# Tuning a helical minibinder against a sigma-70 region 4 protein

A lone tyrosine stood among the aliphatic and polar side chains of the helical site this 64-residue minibinder addressed. The target was an RNA polymerase sigma-70 region 4 domain-containing protein from Bacteroidota.

Target sequence: MNGNHNELEAFRKNPNHVVSGIYQTCRPKFIGWGKDATRISVHDLADIFQNAVIIMVLNLESGRLSELIGTLCTYLFGIGKNLVQAFRRKQGRIGLPGDEAFPLTRETDAGIEDAMITAETDAQLWSKVDALGEPGRSLIILTYKEGLNSQEIAEVMGYSSPEVVRQLRKRCLDKIRKS

Starting binder: MTREEKRRKLKRLAIRNAKRYRRYARKHGLDSEEFYRMFAILLEILIDALRKGLDEAIAILEAL

All structures and changes in binding were computed, not measured. Mutations always refer to the binder, and target residues are marked as such.

## I15V+F39L

I15, on binder helix 1, touched target N51, while F39, on helix 2, lay against target Y23, Q50, V53 and I54. I15V+F39L left the predicted hold far looser than the starting design's. No reliable pose emerged, so lost packing from the smaller side chains was only a plausible guess. Neither mutation was kept.

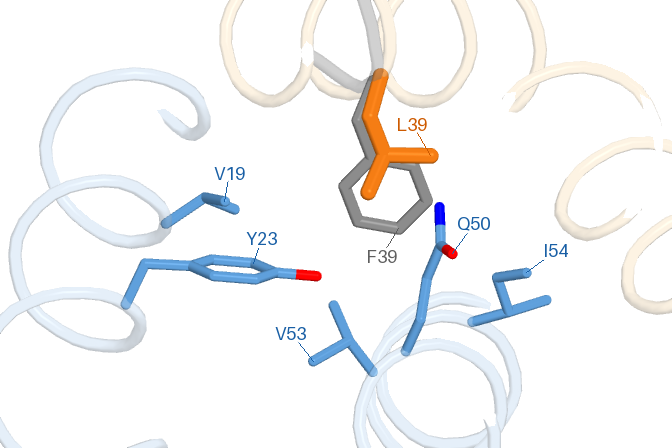
F39L laid onto the earlier pose near target Y23, Q50, V53 and I54, with the old side chain gray, the new one orange and target residues blue. Each close-up shows one of several predicted models, with close polar atoms joined by dashes; the description keeps to bonds found in a majority of the models.

## R8A+R26W

R8 had no stable partner, whereas R26 hydrogen-bonded to target H43 and formed a salt bridge with target D47. The prediction for R8A+R26W: essentially no change in binding. The binder shifted, and W26 met target L125, Y144 and L173, perhaps trading polar contacts for hydrophobic ones of similar worth. The starting design stayed.

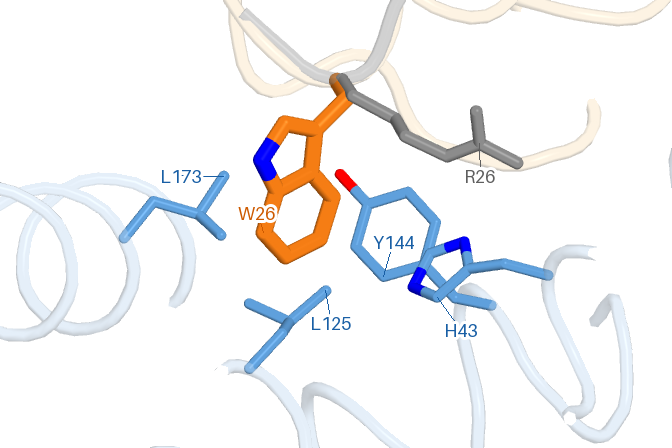
R26W with target H43, L125, Y144 and L173, the old binder laid onto the new pose.

## K11Q+I15F

On helix 1, K11 rested against target I55 and L58, and I15 reached only target N51. The K11Q+I15F complex was predicted to bind far more tightly than the starting one, making this the best design so far.

In a shifted pose, Q11 kept the lysine's partners while F15 spanned target N51, I54 and I55. Burying those isoleucines under an aromatic ring probably helped, although the two mutations were not separated.

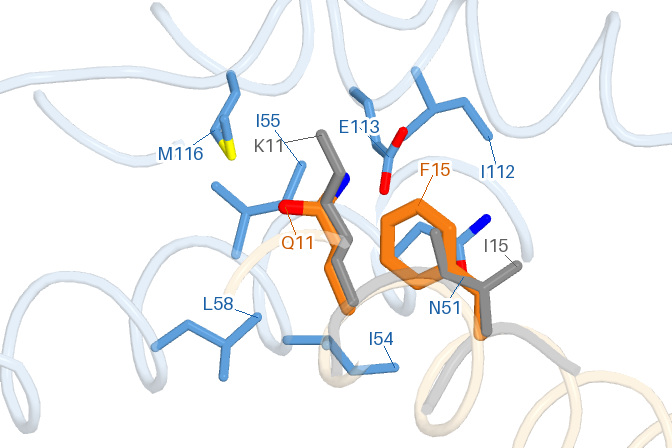
K11Q+I15F by target N51, I54, I55 and L58, the old binder laid onto the new pose.

## R23N+L50I

R23 made no lasting contact, and L50, on helix 2, sat against target L58 and E61. After R23N+L50I, the computed affinity was about the same as for the best design so far. I50 retained both partners, suggesting that a similarly sized aliphatic residue served equally well. The pair was not carried forward.

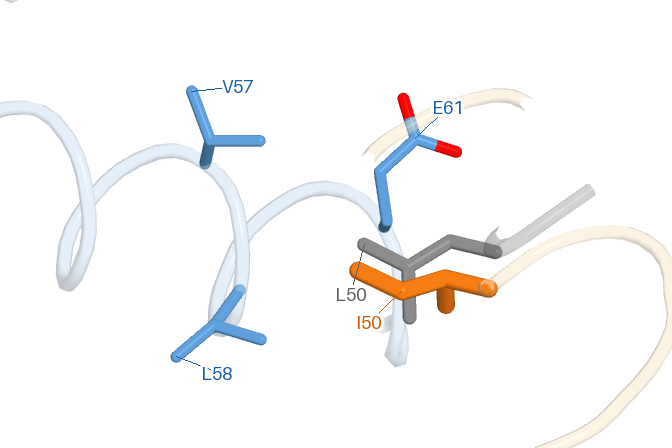
L50I beside target V57, L58 and E61.

## A14F+R23F

A14, on helix 1, touched target I54, while R23 remained unengaged. With A14F+R23F, predicted binding went sharply downward, and both mutations were dropped. There was no dependable pose to inspect, but a ring may not have fitted where alanine's methyl group met the target.

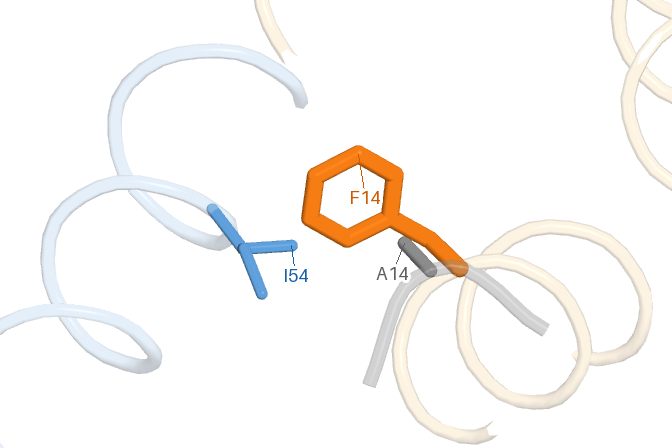
A14F next to target I54.

## K19M+L50F

K19 lacked a regular partner, and L50 contacted target L58 and E61. K19M+L50F left the modelled grip far looser than that of the best design so far, and was discarded. M19 grazed target Q50, F50 added target S62, and binder L46 lost target V57. The bulkier ring may have disturbed neighboring packing, though the contacts hardly explained so large a drop.

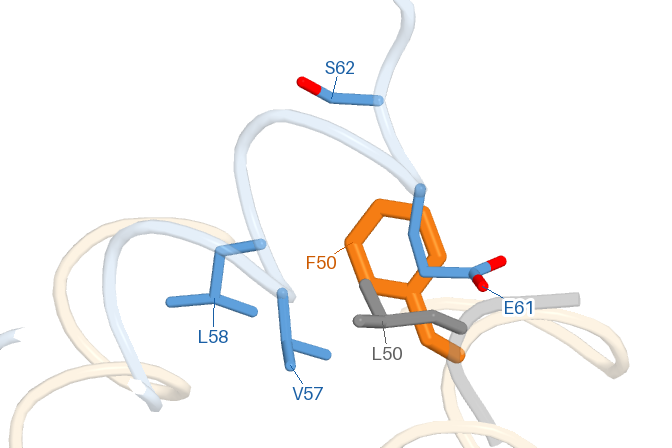
L50F among target V57, L58, E61 and S62.

## R7L+R8D

Early in helix 1, R7 hydrogen-bonded to target N59 but lay against the like charge of target R64, and R8 brushed target D114. The prediction for R7L+R8D: a better binder, which became the best design so far.

L7 settled against target L58, S62 and R64, and D8 formed a salt bridge with that same arginine. Together, the mutations probably replaced local repulsion with attraction and nonpolar packing.

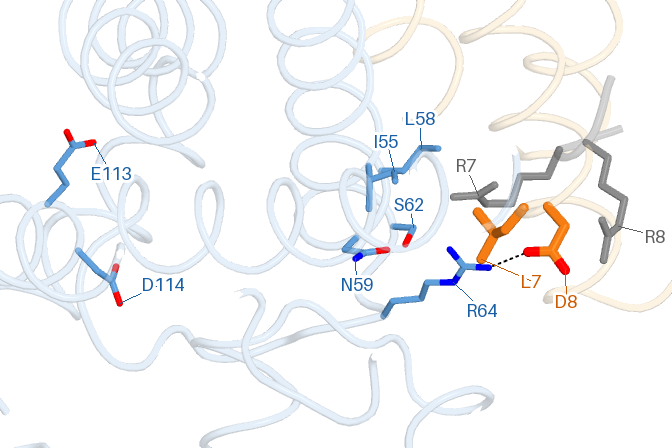
R7L+R8D near target L58, N59, S62, R64 and D114.

## F15Q+E44P

F15 covered target N51, I54 and I55, and E44, on helix 2, hydrogen-bonded to target N16. The F15Q+E44P complex was predicted to bind far less tightly than the best design so far, which stayed. Q15 lost both isoleucines, and P44 touched target N16 without the hydrogen bond. Either reduced hydrophobic cover or proline's disruption of the helix could have been responsible.

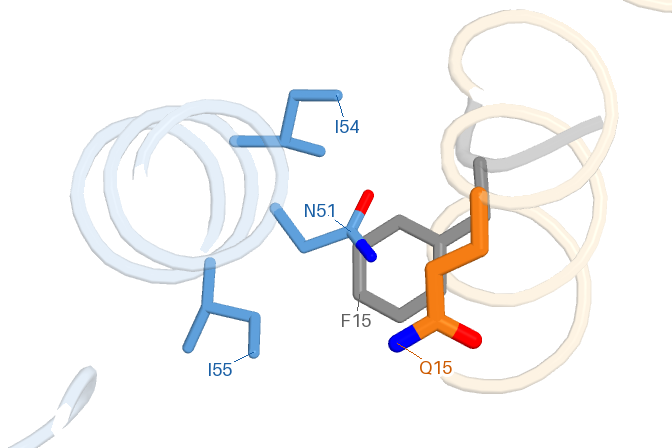
F15Q facing target N51, I54 and I55.

## E44P+L50F

E44 engaged target N16, and L50 leaned on target L58 and E61. After E44P+L50F, the expected affinity was far lower, so neither was kept. The pose moved, P44 lost the hydrogen bond, and F50 only skimmed target L58. Each mutation had already appeared in a poorly ranked pair, which cast suspicion on both without isolating either.

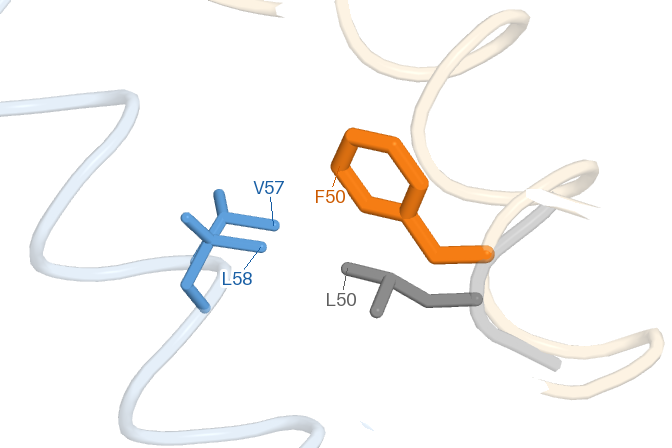
L50F near target V57 and L58, the old binder laid onto the new pose.

## S32E+A59E

Neither S32, on helix 2, nor A59, on helix 3, touched the target consistently. With S32E+A59E, predicted binding moved upward, and this mutant became the best design so far.

E32 formed a salt bridge with target R27, binder Y36 switched from that arginine to target S20, and binder L46 regained target V57. The new charge pair seemed the likeliest cause. E59 still had no partner, but an indirect contribution remained possible.

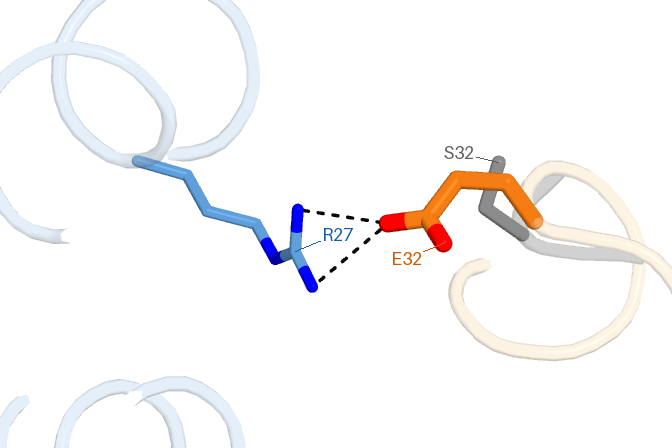
S32E beside target R27.

## R22E+E44R

R22, on helix 1, paired with target D47 and hydrogen-bonded to target Q50 and N51, while E44 rested on target N16. R22E+E44R left the computed hold looser than that of the best design so far, and was set aside. E22 put a negative charge near target D47, which also lost its bridge to binder R26, so repulsion probably contributed. R44 made only glancing contact with target P15.

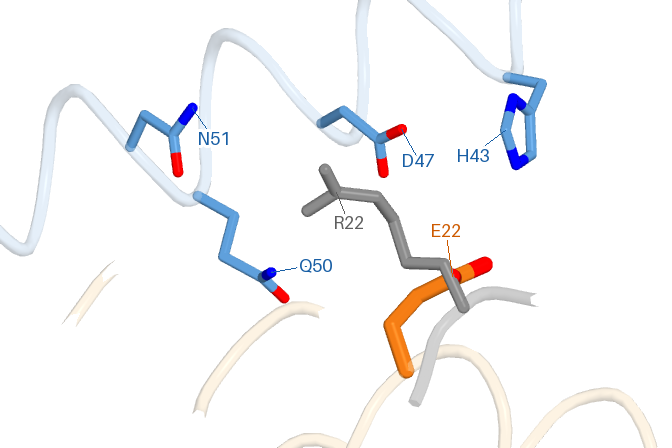
R22E with target H43, D47, Q50 and N51.

## A14P+E32S

A14 sat against target I54, and E32 bridged to target R27. The prediction for A14P+E32S: a far worse binder, which was not kept. Both contacts vanished as the pose shifted, and binder Q11 came away from target I55 and L58. Proline may have distorted helix 1, compounding the loss of E32's charge pair.

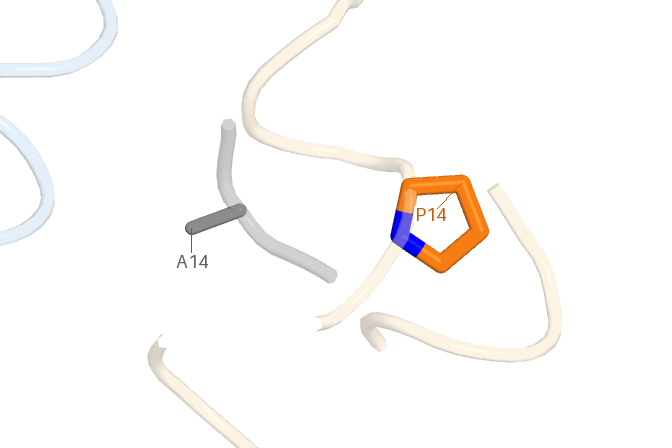
A14P, the old binder laid onto the new pose, with no target residue close enough to draw.

## F39S+R51L

F39 spanned target Y23, Q50, V53 and I54. Farther along helix 2, R51 bonded to the backbone of target R12, touched target P15 and paired with target E61. The F39S+R51L complex was modelled as binding far less tightly than the best design so far, and was rejected.

In an altered pose, S39 retained only target Y23, and L51 scarcely reached target E61. Losing broad aromatic packing and a salt bridge together was the likely reason.

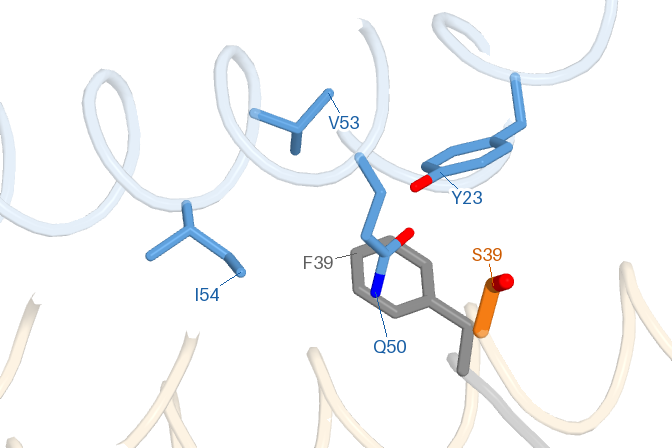
F39S opposite target Y23, Q50, V53 and I54.

## L7E+F35E

L7 lay against target S62 and R64, and F35, on helix 2, against target Q50. After L7E+F35E, the predicted affinity was lower, and the pair was dropped. E7 gained a salt bridge to target R64 as binder E4 lost its own, so the extra acid may have added little. Meanwhile, target Q50 lost its contact with binder position 35 and its hydrogen bond to binder R22.

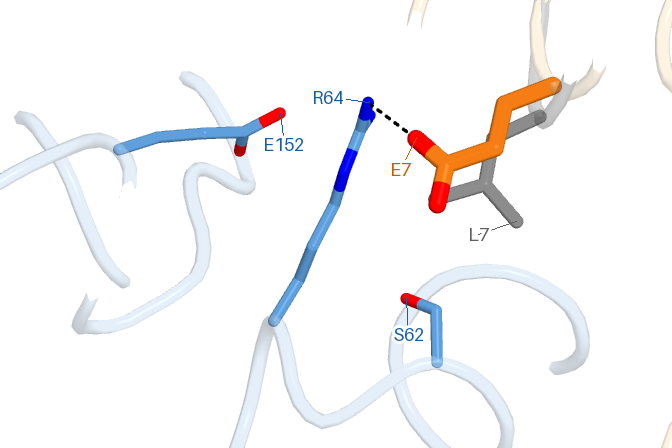
L7E near target S62, R64 and E152.

## F35N+E44Q

F35 touched target Q50, and E44 touched target N16. With F35N+E44Q, computed binding moved in neither direction to speak of, and the best design so far stayed. N35 just brushed target Q50, while Q44 hydrogen-bonded to target N16. Either both positions tolerated an amide, or a loss and a gain cancelled.

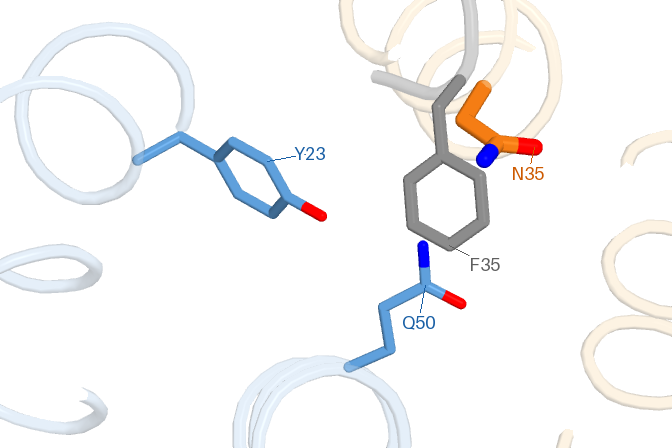
F35N beside target Y23 and Q50.

## F39L+R51D

F39 covered the patch around target Y23, and R51 engaged target R12, P15 and E61. F39L+R51D left the predicted hold far looser than that of the best design so far, and was not adopted. The binder shifted, L39 kept only target Q50, and D51 faced the like charge of target E61. Poorer packing and repulsion could both have mattered.

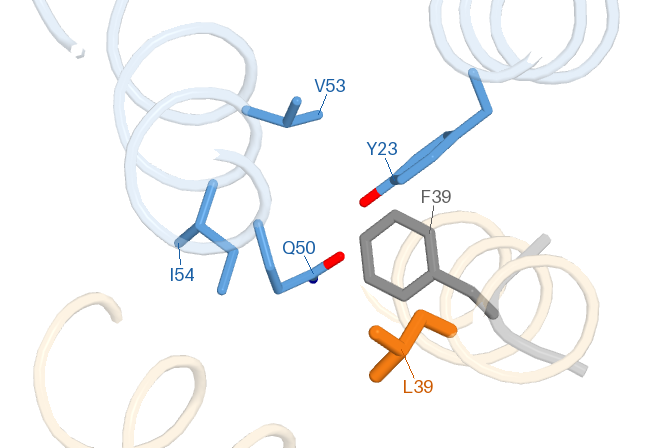
F39L with target Y23, Q50, V53 and I54.

## D8R+E44Q

D8 paired with target R64, and E44 lay against target N16. The prediction for D8R+E44Q: a worse binder, which was not retained. R8 lost the salt bridge and merely grazed target L104, while Q44 hydrogen-bonded to target N16. Because E44Q had been tolerated alongside F35N, the charge reversal was the likelier cause.

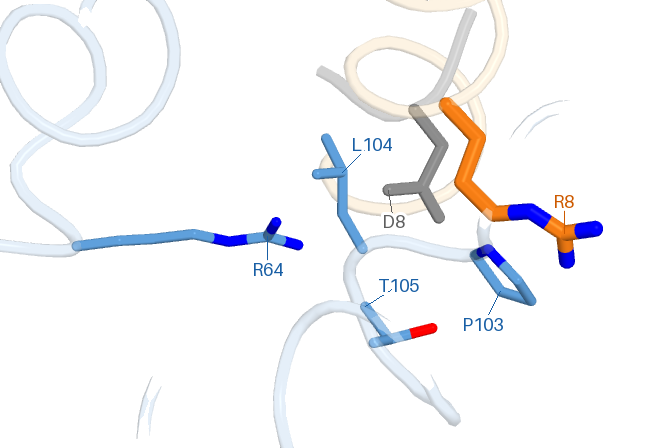
D8R near target R64, P103, L104 and T105.

## What this target wanted from a binder

The best design overall carried R7L+R8D+K11Q+I15F+S32E+A59E. It was predicted to bind far better than the start, with a confidently modelled interface.

Final binder: MTREEKLDKLQRLAFRNAKRYRRYARKHGLDEEEFYRMFAILLEILIDALRKGLDEAIEILEAL

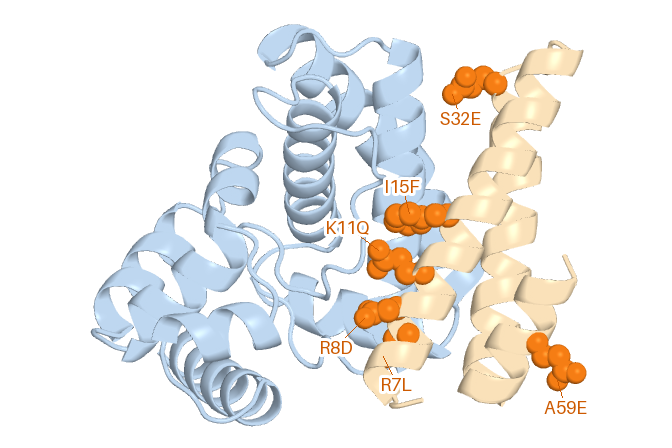
The whole final complex, with the target pale blue, the binder pale orange and side chains that differ from the start as orange spheres.

The predictions favored a hydrophobic center, with binder F15 over target I54 and I55, binder F39 against target Y23, V53 and I54, and a small alanine at binder position 14. Leucine or isoleucine suited position 50, beside target L58. Because the mutations came in pairs, these preferences remained inferences.

Around that center, the predictions favored complementary charges: binder D8 for target R64, E32 for target R27, R22 for target D47, and R51 for target E61. Leucine suited binder position 7, while positions 35 and 44 accepted amides together.

The changes to avoid, as modelled, were prolines within the contacting helices, phenylalanine at binder positions 14 or 50, smaller side chains at 15 or 39, and like charges facing target D47, E61 or R64.